# Fitting a minibinder to an aspartate/glutamate/uridylate kinase domain

The surface covered by this minibinder combined an accessible beta strand with neighbouring helices, offering backbone groups for hydrogen bonding and a largely nonpolar patch rimmed by charged residues. It belonged to an aspartate/glutamate/uridylate kinase domain-containing protein from Chitinophagaceae.

Target sequence: MKVMKFGGTSVGKPQRMKEVAKLITADAESKIVVLSALSGTTNALIEISNSLAAGDRNAAKQQIDALEQHYQNFVQELLSKDAAIAKAKLVLAEHFEFLTIILKISFSEALNKDILAQGELLSTKLFCLYLEEQILIMCC

Starting binder, 63 residues: GRAYFPALIYDPKGKVFPAEFYEDEPLEENVESFLEELRENGVDISEEEARELIEQILELVNQ

In silico complex, binder last:
Amino acid sequence: MKVMKFGGTSVGKPQRMKEVAKLITADAESKIVVLSALSGTTNALIEISNSLAAGDRNAAKQQIDALEQHYQNFVQELLSKDAAIAKAKLVLAEHFEFLTIILKISFSEALNKDILAQGELLSTKLFCLYLEEQILIMCC
Amino acid sequence: GRAYFPALIYDPKGKVFPAEFYEDEPLEENVESFLEELRENGVDISEEEARELIEQILELVNQ
Repeated sequence: MKVMKFGGTSVGKPQRMKEVAKLITADAESKIVVLSALSGTTNALIEISNSLAAGDRNAAKQQIDALEQHYQNFVQELLSKDAAIAKAKLVLAEHFEFLTIILKISFSEALNKDILAQGELLSTKLFCLYLEEQILIMCC
Repeated sequence: GRAYFPALIYDPKGKVFPAEFYEDEPLEENVESFLEELRENGVDISEEEARELIEQILELVNQ
């Protein structure tokens, strides 16, 4: 089993994520793939965290909503089958609901770590859905 | 806290699925959880190989 890592520039756009998928599937060896968050996500999550730390919940909410819209657009460009898009919308709902719940509680360093982890979770889960979609297409 | 690092598992004979590793958990708990996840998805590796892979993942995440 081979370990591979791809940075944010390698997964920053749907087309680049599709290129990474070609590298991963180029041979029959099993892979463990570590992905950075989508390009710009870590900075956006830092901005959300800073707004929460400053007590500016309105700014944090606007930043969360803007990031969610970015991911909804990314999903539409990445995935082609309705079943995969539906699964991706559930993934987005889960992670952005978590960020929205955080607006209602006191900020802490532990929450900051959880906020920043959302980016890598999102990229990994969305890439997983893309690979599942591609595997099904190739088997047909 | 609850910082964790996802990785994607690709097995061309089985399937593709995400796995999660917890930075605040002992290495052996992460190894046990990883092996359980792999077995549930039809992937069987040794405990020693799983430990080595998790150590590589944690090192890569900290770059």

The binder's first strand paired with the target's backbone at K31 and V33, while its second helix lay across target M1, V3, K5, I32 and V34. Each trial mutated the baseline, meaning the best design so far, and was judged against it. However plausible they look, all structures and binding effects here were computed, not measured.

## Trial 1: R2→Q/L8→F/V16→I/V61→I

With R2→Q/L8→F/V16→I/V61→I, predicted affinity stayed about the same, and the baseline stood. On the binder's first strand, F8 kept leucine's contacts with target V33, F127, C128 and L131 and added L35. In the following loop, I16 extended valine's reach to target I135.

Binder position 2 had no stable partner either way, and position 61 remained marginal. Elsewhere, binder A3 and I57 lost target K113 and V34, respectively, which may have offset the gains.

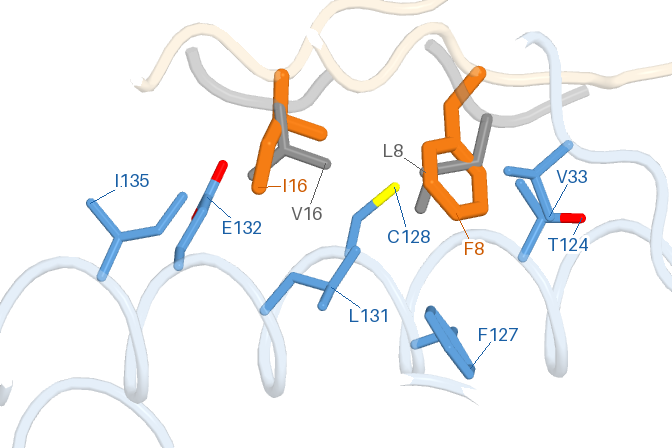
L8→F and V16→I near target V33, F127, C128, L131 and I135, with old side chains gray, new ones orange and target residues blue. These views use one predicted model apiece and draw its polar contacts as dashes; the discussion ignores those that don't recur across predictions.

## Trial 2: L8→V

L8→V was predicted to improve binding and became part of the baseline. Valine preserved the backbone hydrogen bond to target V33 and still met F127 and C128, but traded packing against V33 and L131 for T124.

Beta-branched residues favor strands, so valine may have supported the paired backbone while fitting the nearby target helix more comfortably.

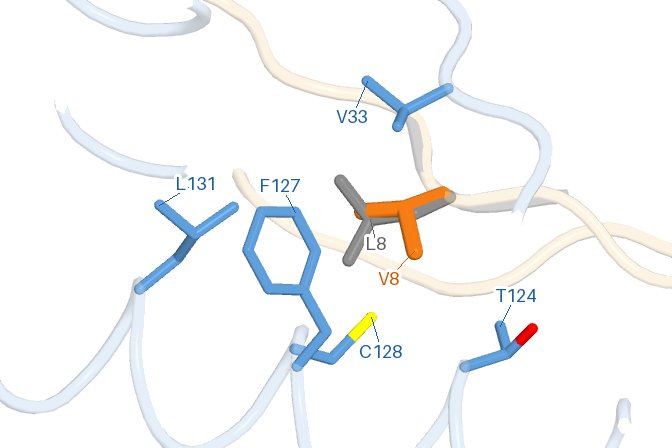
L8→V beside target V33, T124, F127, C128 and L131.

## Trial 3: R2→L/P6→W/D11→Q/V61→Y

Predicted affinity fell with R2→L/P6→W/D11→Q/V61→Y, and the set was dropped. Binder P6, on the first strand, had nestled against target E120, L121 and T124, whereas tryptophan only grazed V33 and T124. In the loop, Q11 touched target A28 but gave up aspartate's hydrogen bond to S30.

Binder Y61 gained target V34 and E120, and L2 brushed K113, D114 and A117. A poorly seated tryptophan or the missing hydrogen bond could have outweighed these additions, but neither was tested alone.

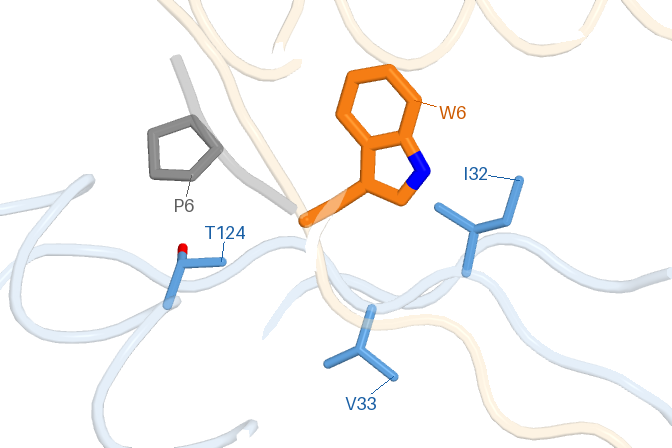
P6→W near target I32, V33 and T124, with the old binder superimposed on the new pose.

## Trial 4: L53→Y/V61→R

The pair L53→Y/V61→R, both in the binder's second helix, was predicted to stabilize the complex and was kept. Tyrosine retained leucine's contacts with target M1 and I32 and added V3. Where valine had only skimmed target K5 and V34, arginine formed a salt bridge with E120.

A broad ring suits a nonpolar surface, and a long, positive side chain can reach an acidic neighbour. Either or both may have helped. Binder R2 and Q63 also gained backbone hydrogen bonds to target D114 and K5, respectively.

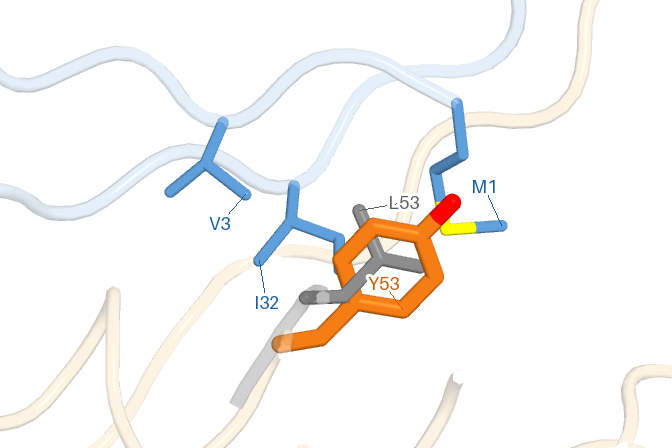
L53→Y alongside target M1, V3 and I32.

## Trial 5: Q63→F

Q63→F was predicted to impair binding severely and was discarded. The binder's terminal glutamine had made a backbone hydrogen bond to target K5, while phenylalanine found no lasting partner.

The swap may have unsettled the end of the chain and left a greasy ring exposed, though the contacts hardly accounted for so large a drop.

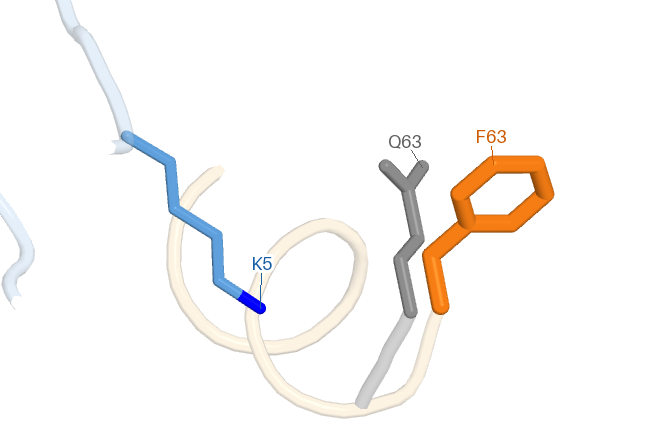
Q63→F shown with target K5.

## Trial 6: P6→Q/I9→Y/V16→W/E20→L

After P6→Q/I9→Y/V16→W/E20→L, predicted affinity fell sharply, so the baseline was retained. Binder Q6 lost proline's contact with target E120, Y9 met target I32 as isoleucine had, and L20, on the second strand, made weaker contact with target L121 than glutamate had.

Binder W16 added target I135 and a hydrogen bond to the backbone of C128. However, binder V8, Y10 and I57 lost packing against target T124, K31 and V34, respectively. The bulkier residues may have disturbed the fit around them.

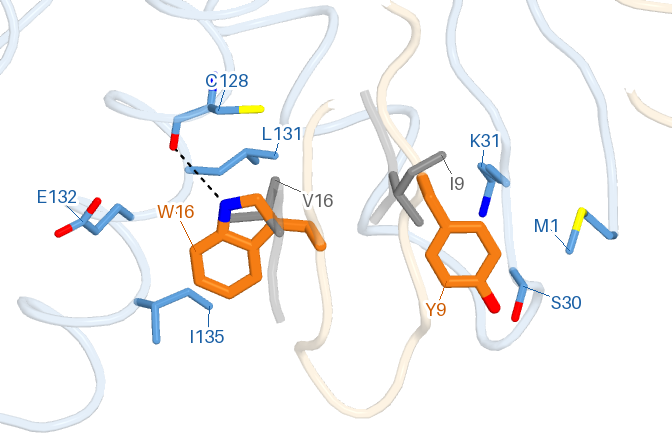
V16→W and I9→Y with target M1, S30, K31, C128, L131, E132 and I135.

## Trial 7: Y10→W/P12→K

Y10→W/P12→K was predicted to be harmful and was not adopted. On the first strand, tryptophan reproduced tyrosine's contacts with target I24, T25 and K31, including the backbone pairing. In the loop, lysine replaced proline's packing against target A28, E29 and S30 with a backbone hydrogen bond to S30.

Losing proline's rigidity may have loosened the loop, although the larger ring could also have contributed. Farther away, binder Q63 lost its hydrogen bond to target K5.

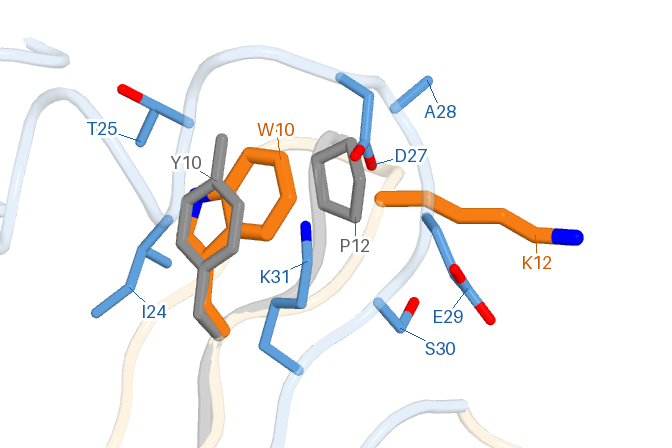
Y10→W and P12→K near target I24, T25 and the stretch from D27 to K31.

## Trial 8: Y4→S

With Y4→S, predicted affinity rose sharply, giving a new baseline. Tyrosine in the binder's opening loop had rested against target A117, whereas serine made only glancing contact with A117 and L121.

The gains appeared elsewhere. Binder A3 took over from R2 in making a backbone hydrogen bond to target D114, binder P18 met target K125, and binder L60 shifted from target V3 to V34. Removing the ring may have let the binder settle more closely, suggesting that a side chain can touch the target and still be in the way.

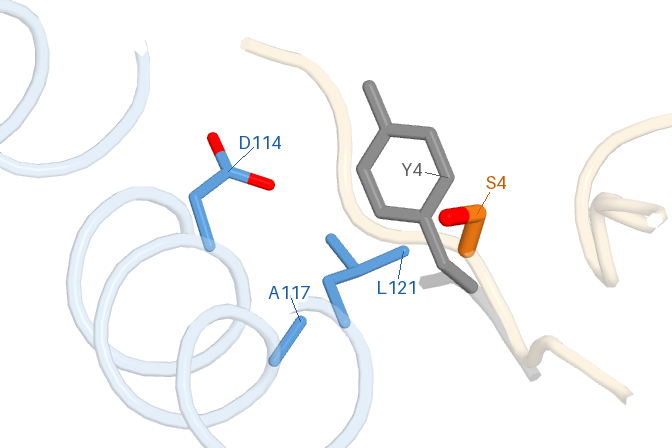
Y4→S beside target D114, A117 and L121.

## Trial 9: K15→L/V16→P/P18→V/L60→A

K15→L/V16→P/P18→V/L60→A was predicted to be helpful, and all four mutations were carried forward. Binder L15 reached target L136, where lysine had lacked a regular partner. P16 kept valine's contacts with target C128, L131 and E132 and added I135. On the second strand, V18 added target T124 to K125 and C128.

Binder A60 gave up packing against target K5 but preserved the backbone hydrogen bond to it and the contact with V34. Broader nonpolar coverage of the target helix was a plausible source of the gain, but no single mutation could be credited.

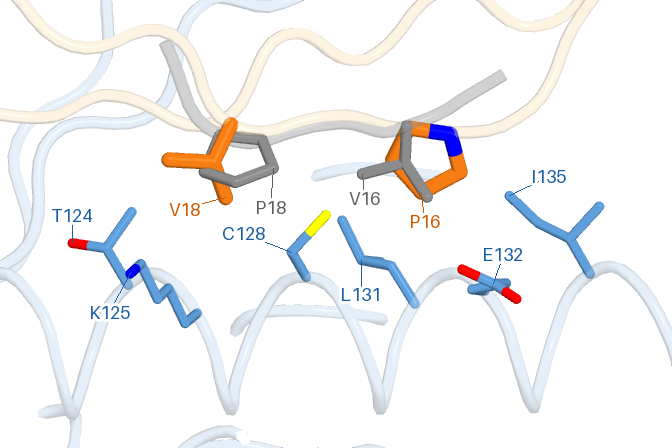
V16→P and P18→V along target T124, K125, C128, L131, E132 and I135.

## Trial 10: P6→A

P6→A was predicted to be harmless but offered no advantage, so proline stayed. Alanine held on to target T124 while losing E120 and L121.

Nearby contacts rearranged, perhaps in compensation: binder A3 moved from target K113 and D114 to L121, binder R2 reached target F98, and binder E20 formed a salt bridge with target K125.

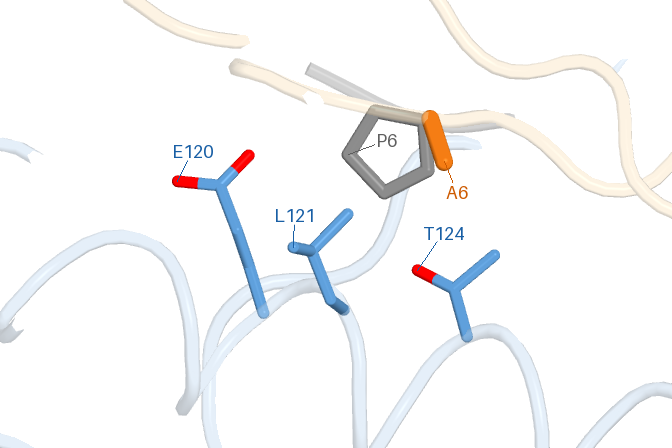
P6→A next to target E120, L121 and T124.

## Trial 11: P6→A/E36→R

The combination P6→A/E36→R left predicted affinity essentially level and was not kept. Alanine again retained only target T124 among proline's partners, while position 36, in the binder's first helix, engaged the target with neither charge.

Binder R2 formed a salt bridge with target D114 as A3 lost its hydrogen bond there, possibly an even exchange.

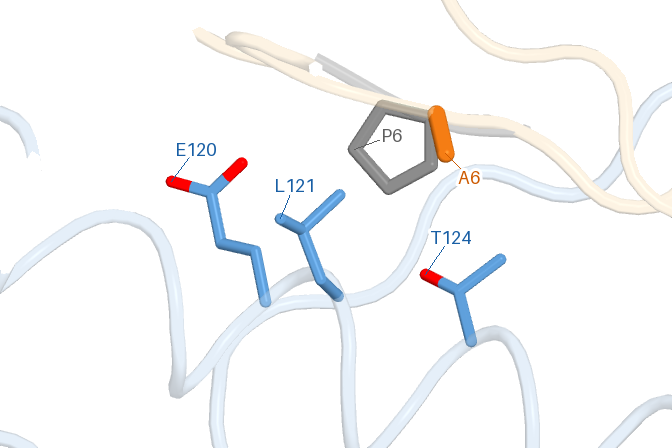
P6→A in the double mutant, with target E120, L121 and T124.

## Trial 12: E36→R

On its own, E36→R made no appreciable difference to predicted binding, and the baseline held. Neither glutamate nor arginine had a persistent target contact, which probably explained why even a charge reversal mattered so little.

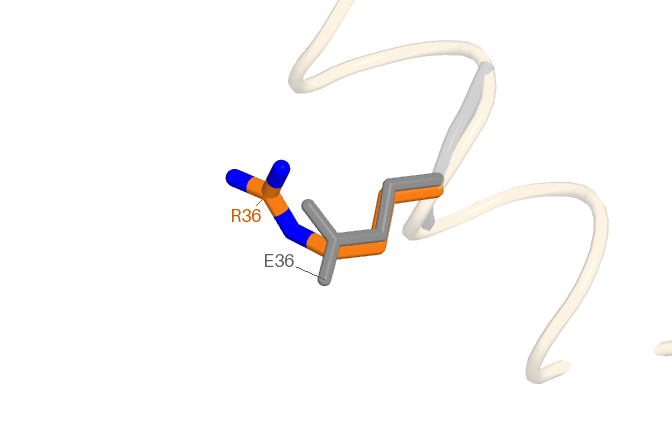
E36→R, with no target residue near enough to be drawn.

## Trial 13: G1→V/Y53→V

G1→V/Y53→V was predicted to destabilize the complex and was set aside. At the binder's N-terminus, glycine had lightly touched target F98 and D114, while valine lay against E94, H95 and F98.

Binder V53 kept target I32 but lost both tyrosine's packing against M1 and its hydrogen bond to the M1 backbone. Binder R61 also lost packing against target E120. Valine has neither tyrosine's reach nor its hydroxyl, making position 53 a reasonable suspect, though the two mutations were not separated.

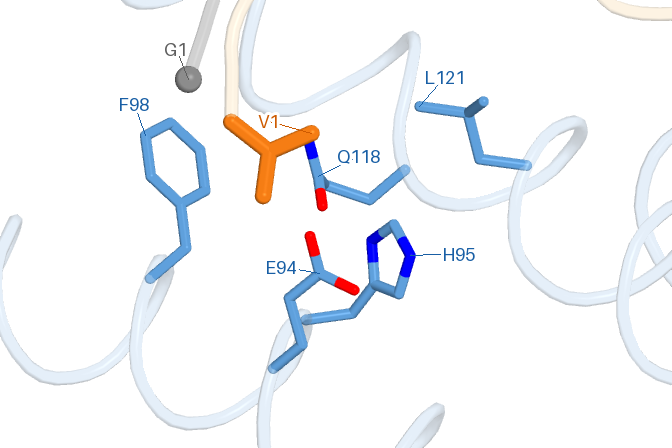
G1→V near target E94, H95, F98, Q118 and L121.

## Trial 14: S46→T

Predicted affinity scarcely moved with S46→T, so serine remained. This binder loop position made no sustained target contact with or without the extra methyl group. A salt bridge appeared between binder E20 and target K125, without evident benefit.

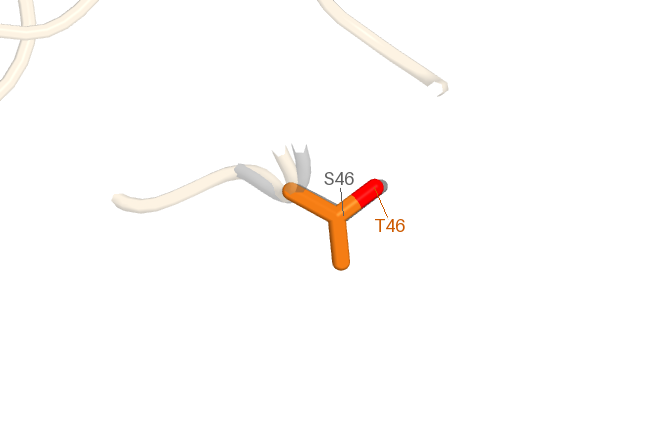
S46→T, with no target residue close enough to show.

## Trial 15: G1→K

G1→K was predicted to be neutral for binding and was left out. Lysine leaned on target F98, replacing glycine's faint contacts with F98 and D114. Chain ends are often mobile, so added contact there may have been worth little.

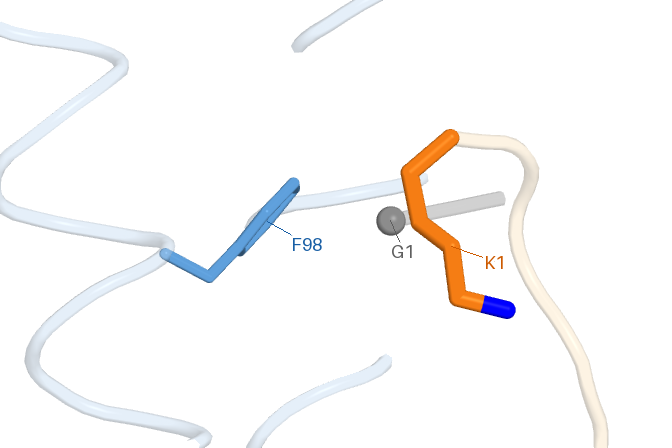
G1→K beside target F98.

## Trial 16: A3→P/P6→A

A3→P/P6→A neither raised nor lowered predicted affinity appreciably, and the baseline was unchanged. Binder A3 had touched target K113 and D114 and made a backbone hydrogen bond to D114. Proline, which has no backbone NH to donate, contacted target L121 instead.

Binder A6 again kept only target T124. New contacts from binder R2 to target F98 and binder E20 to target K125 may have balanced the losses, which included binder D11's hydrogen bond to target S30.

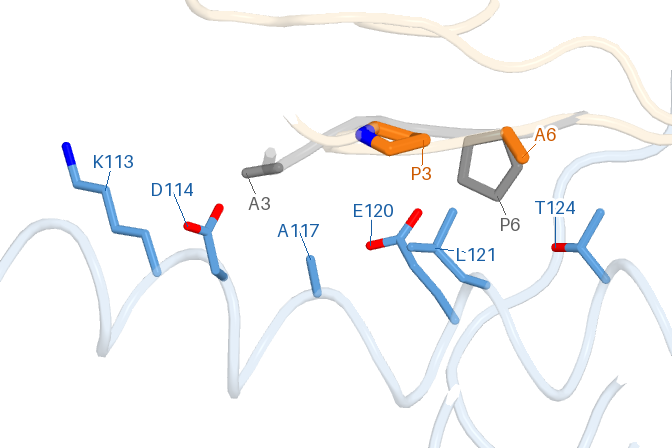
P6→A and A3→P with target K113, D114, A117, E120, L121 and T124.

## The best design

The best design came from trial 9 and carried Y4→S/L8→V/K15→L/V16→P/P18→V/L53→Y/L60→A/V61→R. Its predicted binding was far better than the starting binder's, and its interface was modelled with confidence.

Final sequence: GRASFPAVIYDPKGLPFVAEFYEDEPLEENVESFLEELRENGVDISEEEAREYIEQILEARNQ

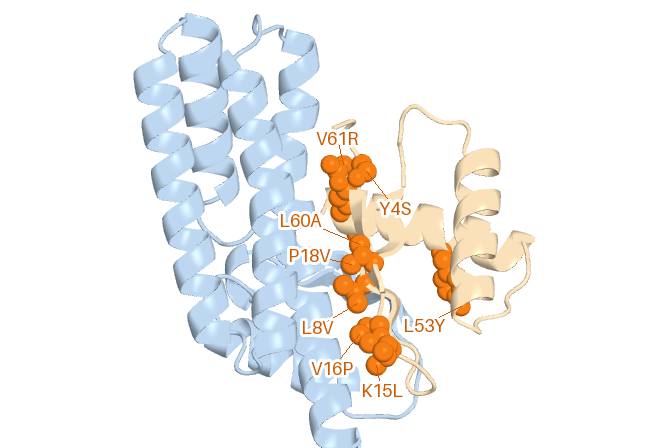
The whole final complex, with the target pale blue, the binder pale orange and side chains that differ from the start as orange spheres.

## What this target wants from a binder

The predictions favored a binder strand paired through positions 8 and 10 with target V33 and K31. Compact, beta-branched valine was preferred at 8, with binder I9 covering target I32 and binder Y10 against target I24 and T25. Just before the strand, serine at 4 did far better than tyrosine. Position 6 accepted proline or alanine, while larger residues appeared only in losing combinations.

Along the target helix from T124 to L136, the favored design placed modest nonpolar side chains at binder positions 15, 16 and 18. Its second helix offered tyrosine at 53 to target M1, a backbone hydrogen bond from small A60 to target K5, and arginine at 61 to target E120. These preferences rested on grouped mutations.

The predictions argued against phenylalanine at binder position 63 and, less directly, against shrinking Y53, replacing D11 or P12 beside the target's A28–S30 loop, or adding several bulky residues at once. Single changes at binder positions 1, 36 and 46 offered little. Overall, they favored compact side chains around the paired strand, with longer ones where a hydrogen-bonding or oppositely charged partner lay within reach.